# Shaping a minibinder for a PEGA domain-containing protein

The target is a PEGA domain-containing protein from Hyphomonadaceae.

Target sequence: MSLKYIIVSGGALICLTTFSGCAYPTKNIVQGGSSGAVYFEAFPENAQIILDGVPMGAVADFDGKERTLSVSPGSHTVQITDGSMLLYDKKIYVDRDSALKIIR

Starting binder: NSYDEEEYEKIIEEMRYYFTLILKLVEKKKYKEALEAVKKAREKAKKIKDEDMREAMLKLIRNFDINIKKEMKQ

All structures and binding outcomes here are computed rather than measured.

## The contact face of helices 1 and 3

What does E9K/V26R mean for binding? Predicted binding falls sharply, and the starting design remains the incumbent. In binder helix 1, Glu9 forms a salt bridge with target Lys27, and Val26 rests against target Ser84. The variant cannot be placed reliably. Lysine may repel its former partner, or arginine may crowd the target loop.

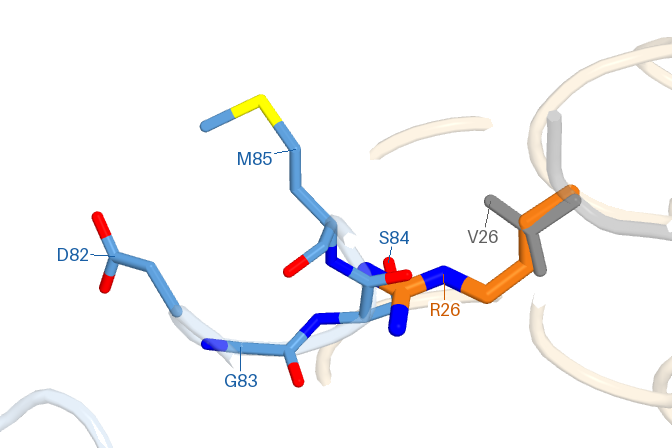
V26R overlaid on the earlier pose near target Ser84, with the old side chain gray, the new one orange and target residues blue. The close-ups each come from a single predicted structure, whose polar contacts are dashed; a bond that most other predictions lack is treated as absent in the text.

How does F19Y/F64I affect the favourability of binding? It drops steeply in the prediction, leaving no trustworthy pose. The binder's Phe19 and Phe64 normally cover target Ile50 and Thr81, respectively. Burying tyrosine's hydroxyl could be costly, as could replacing a broad ring with isoleucine.

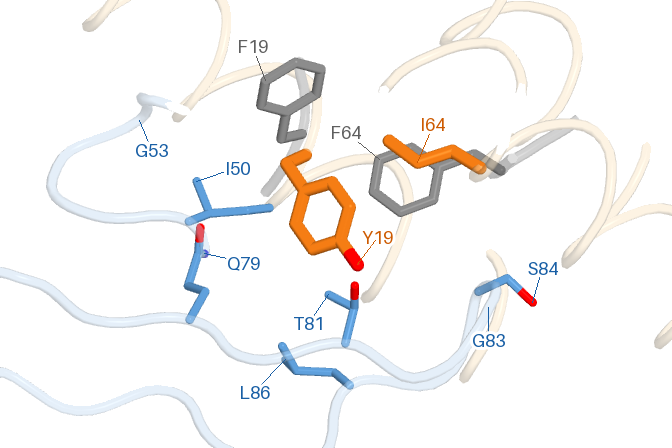
F19Y/F64I overlaid on the earlier pose, beside target Ile50 and Thr81.

Could L23Q/E51D cost the binder some grip? Yes, the modelled grip loosens greatly, and the placement becomes uncertain. Binder Leu23 nestles against target Thr81 and Leu86, whereas binder Glu51 has no stable partner on the target. A polar glutamine in that greasy contact is the likelier cause.

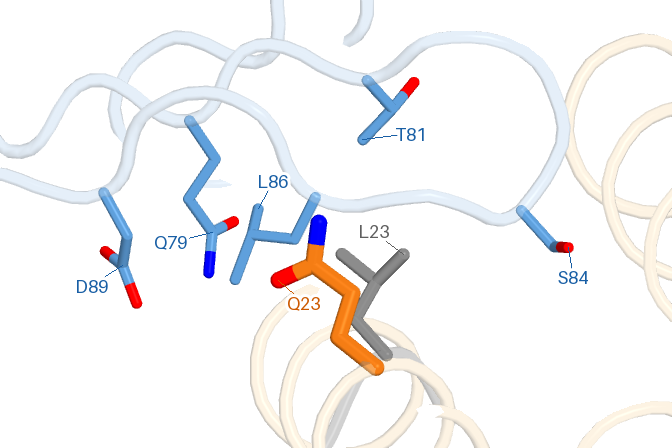
L23Q overlaid on the earlier pose, near target Thr81 and Leu86.

What does F19M/I68T do to the strength of the complex? It is predicted to weaken it severely, with no dependable arrangement emerging. Flexible methionine replaces the ring on target Ile50, and threonine replaces an isoleucine that only grazes target Ser84. Either could erode hydrophobic packing.

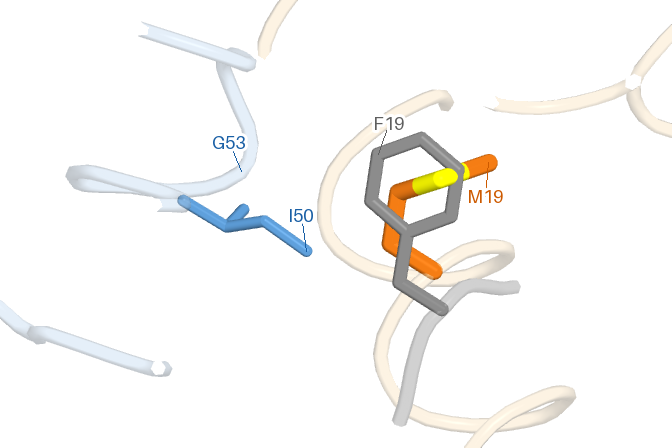
F19M beside target Ile50 and Gly53.

What follows for binding from Y8F/F64N? Computed binding is much reduced, and the pose is unresolved. Binder Tyr8 only brushes target Val54, so suspicion falls mainly on binder position 64, where a small polar amide replaces the ring covering target Thr81.

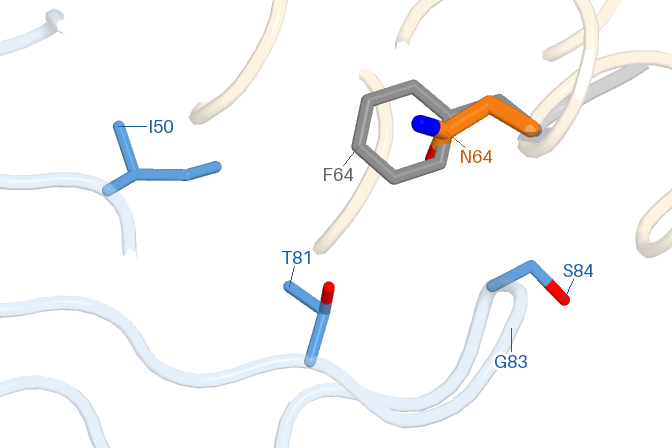
F64N overlaid on the earlier pose, near target Ile50 and Thr81.

Does R16S/F64L make binding more or less favourable? Far less, according to the prediction, which finds no convincing placement. Serine lacks the reach of binder Arg16, which lies against target Gly53. Leucine keeps binder position 64 hydrophobic but changes the shape offered to target Thr81. Either loss could matter.

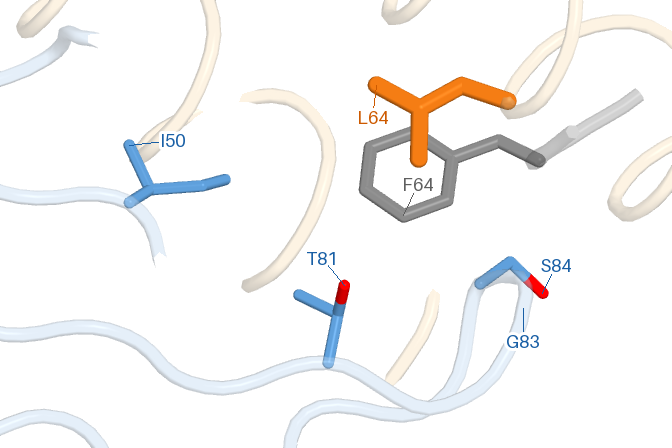
F64L near target Ile50 and Thr81.

Might E51Q/F64R loosen the binder's hold? Yes, the predicted hold is far looser, with no settled pose. Binder Glu51 has no lasting target contact to lose, so the more plausible problem is a charged arginine where phenylalanine meets target Thr81.

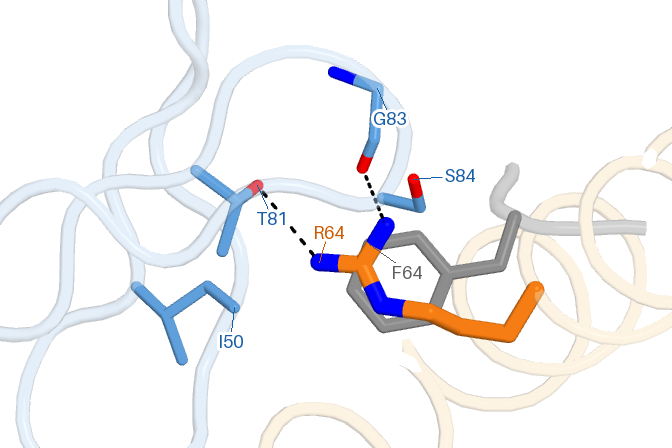
F64R near target Thr81 and Gly83.

How does V26R/M53L change the complex's strength? The modelled complex is much weaker, and its geometry is unclear. Binder Met53 makes no consistent target contact, while Val26 touches target Ser84. Both variants carrying V26R fare badly, suggesting that arginine fits poorly here, although neither isolates it.

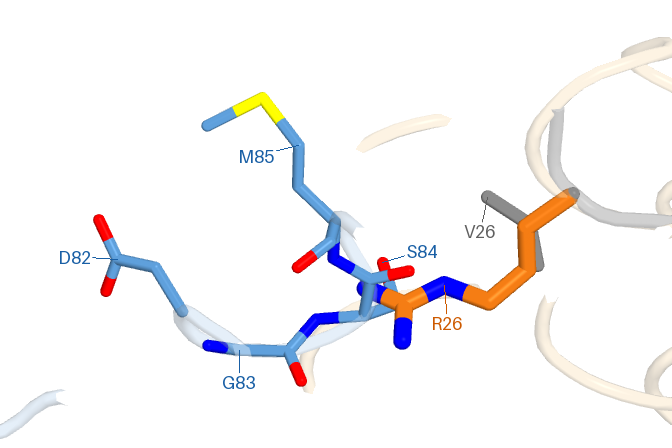
V26R overlaid on the earlier pose, beside target Asp82 through Met85.

## Around target Ile50 and Val54

What is the consequence of F19L/D50S? Predicted binding is essentially unaltered, so the starting design stays. Binder Leu19 preserves the contact with target Ile50, and binder loop position 50 remains unengaged. The pose shifts, bringing binder Met53 onto target Val54 and binder Ala56 onto target Pro55. A ring at position 19 thus seems dispensable, at least in this pairing.

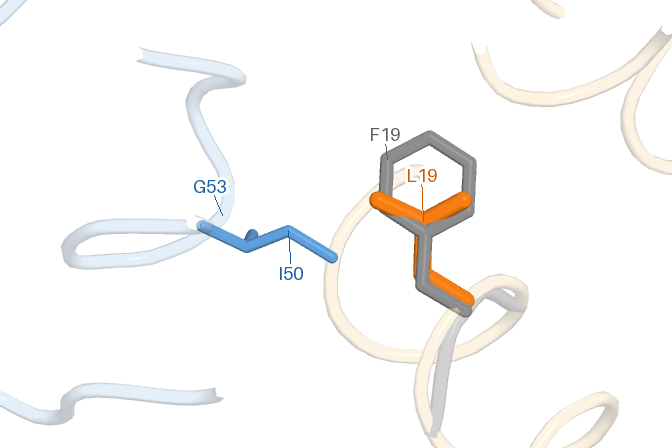
F19L near target Ile50 and Gly53, with the old binder overlaid on the new pose.

Which way does I12N/N67E move the favourability of binding? Far down, by computation, and no reliable pose remains. Asparagine removes a hydrophobic partner for target Val54. Glutamate puts a longer, charged side chain where binder Asn67 meets target Gly83 and Ser84, which offer no balancing charge. Either could be responsible.

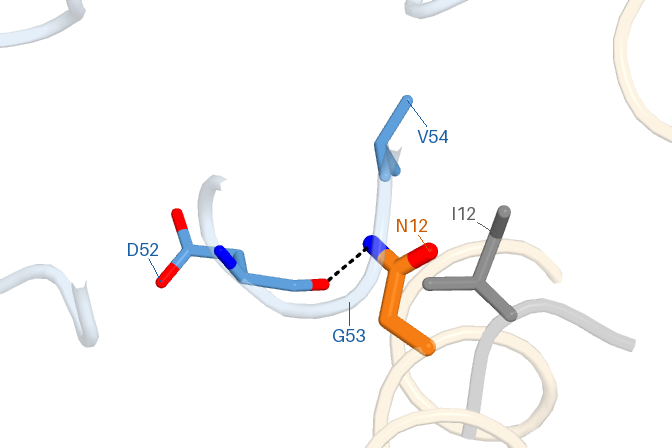
I12N beside target Gly53 and Val54.

## Along helix 3

Could D52R/N63M cost the binder its grip? No, the predicted grip tightens greatly, and this variant becomes the incumbent. Binder Asp52 has no steady contact, but arginine reaches target Ala23. Binder Asn63 merely skims target Gly83, whereas methionine settles against both it and target Gln48. The longer side chains plausibly extend the packing, though their contributions cannot be separated.

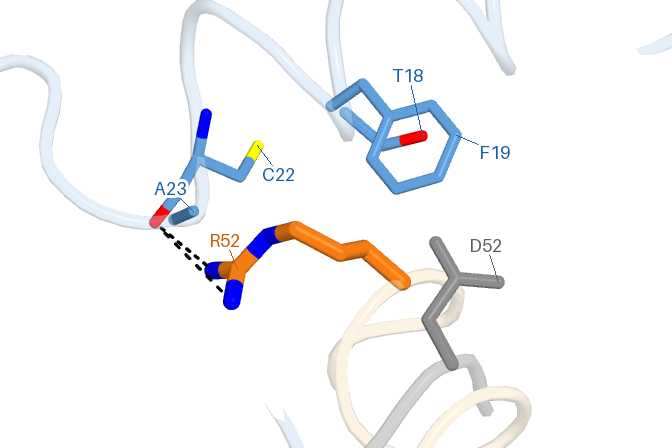
D52R near target Cys22 and Ala23.

What does E27S/R52D do to this complex? It weakens it greatly in the prediction, so both mutations are discarded. Binder position 27 loses its contact with target Leu86, and position 52 loses target Ala23. Binder Phe19 also leaves target Ile50, although Phe64 gains target Ser84. Since two contacting side chains are shortened together, the reversal at 52 cannot take all the blame.

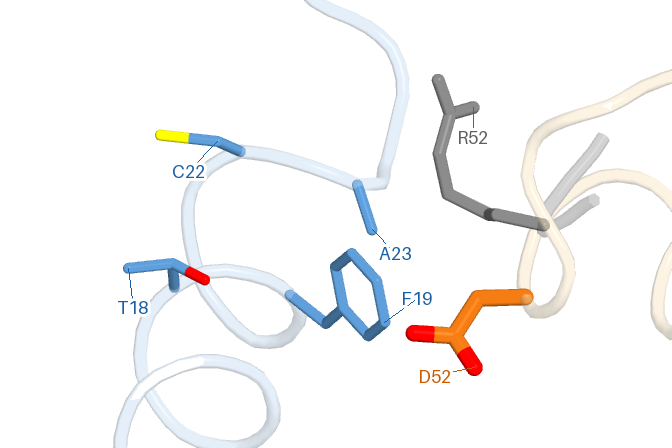
R52D near target Cys22 and Ala23.

How does binding respond to E51S/R52K? It is predicted to stay about the same, and the incumbent keeps Glu51 and Arg52. Binder position 51 remains without a regular partner, while Lys52 trades packing on target Ala23 for a glancing touch on target Tyr24. That packing therefore looks nonessential. Positive charge or length may matter more, but the contacts do not settle this.

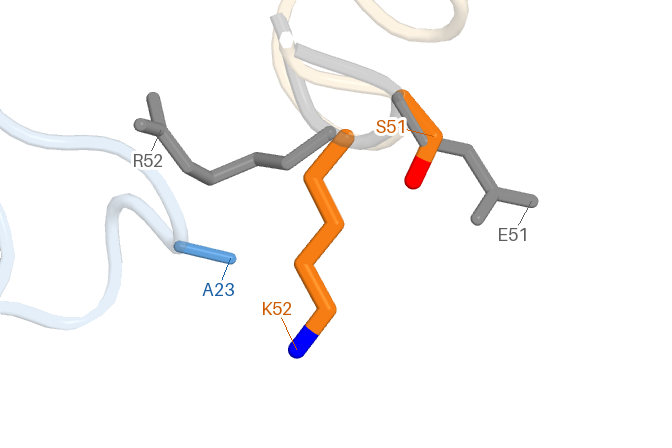
E51S/R52K with target Ala23, the old binder overlaid on the new pose.

How is the favourability of binding affected by I12K/N67S? It goes up in the prediction, and both mutations join the incumbent. Binder Ser67 keeps asparagine's contacts with target Gly83 and Ser84 and adds hydrogen bonding to Ser84, including its backbone. Binder Lys12 loses target Gly53 but still lies on target Val54, perhaps using its hydrocarbon stem. Target Gly83 also switches from binder Met63 to Phe64. The hydrogen bonds are an attractive explanation, but serine is not tested alone.

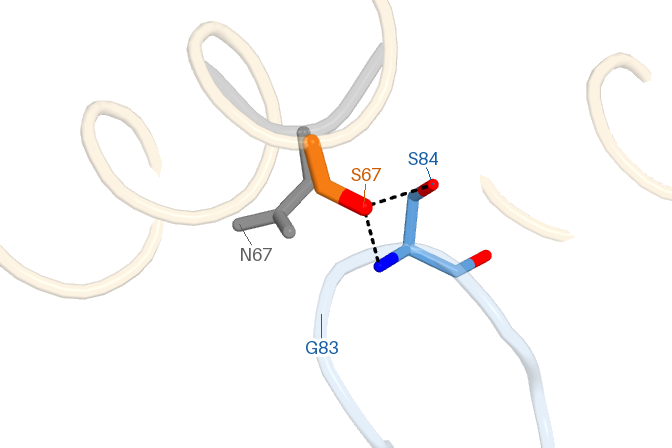
N67S beside target Gly83 and Ser84.

## The middle of helix 1

Could L23K/L25E weaken the binder's hold? Yes, the modelled hold slackens drastically, and the incumbent stands. Binder Leu23 sits among target Thr81, Ser84 and Leu86, while binder Leu25 has no persistent target contact. The variant lacks a credible pose, possibly because lysine would bury a charge. That reading agrees with the earlier L23Q variant.

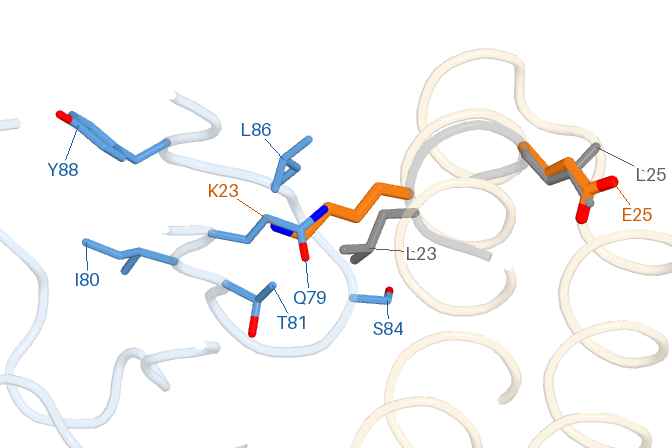
L23K/L25E overlaid on the earlier pose, near target Thr81, Ser84 and Leu86.

What happens to the strength of the complex with T20E/M63N? Its computed strength falls a long way, and neither mutation is kept. Binder Thr20 hydrogen-bonds to target Gln79, which glutamate hardly touches. Asn63 gives up methionine's contact with target Gln48, and binder Ala56 parts from target Pro55. Lost hydrogen bonding and lost packing may both contribute.

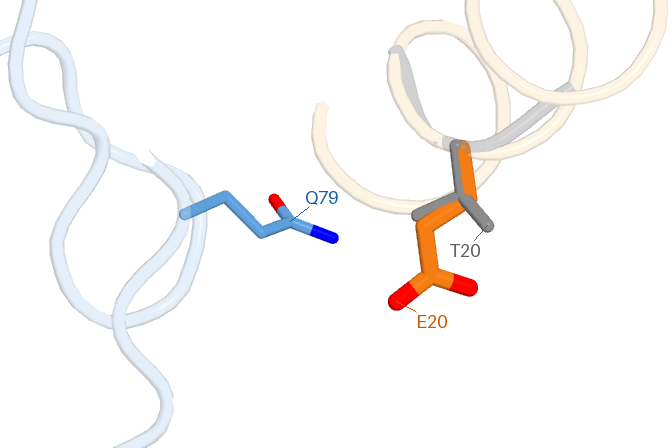
T20E beside target Gln79, with the old binder overlaid on the new pose.

## What this target wants from a binder

The best design carries I12K/D52R/N63M/N67S. It has a confidently modelled interface and is predicted to bind far better than the start.

Final binder: NSYDEEEYEKIKEEMRYYFTLILKLVEKKKYKEALEAVKKAREKAKKIKDERMREAMLKLIRMFDISIKKEMKQ

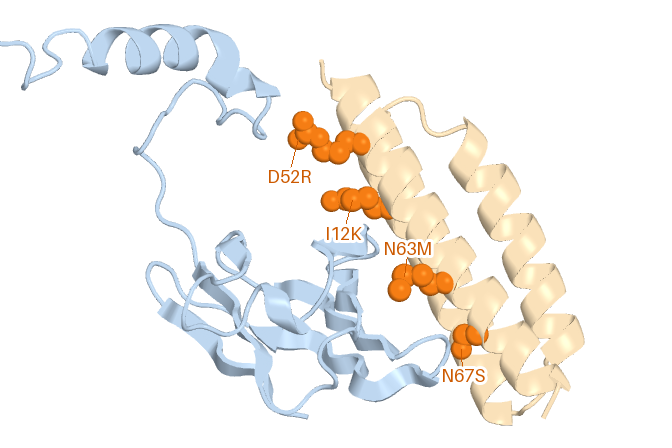
The final complex, with the target pale blue, the binder pale orange and the side chains of I12K/D52R/N63M/N67S as orange spheres.

The predictions favor a hydrophobic face spanning binder helices 1 and 3. Binder Phe19 and Leu60 cover target Ile50, binder Ala56 and Met57 meet target Pro55, and binder Leu23 and Phe64 share target Thr81. Leucine appears acceptable at 19, but every variant replacing Leu23 or Phe64 does much worse, always alongside another mutation.

Around that face, they favor small hydrogen-bonding residues: Thr20 for target Gln79 and Ser67 for target Ser84. Longer side chains suit other sites, with Met63 on target Gln48, Lys12 on target Val54, and Arg16 on target Asp52, Gly53 and Thr77. Arginine and lysine serve about equally at binder position 52, although it makes no steady contact in the final complex.

On the same paired evidence, the predictions disfavor polar or charged residues at binder positions 23 and 64, arginine in place of compact Val26, and glutamate at the hydrogen-bonding positions 20 and 67.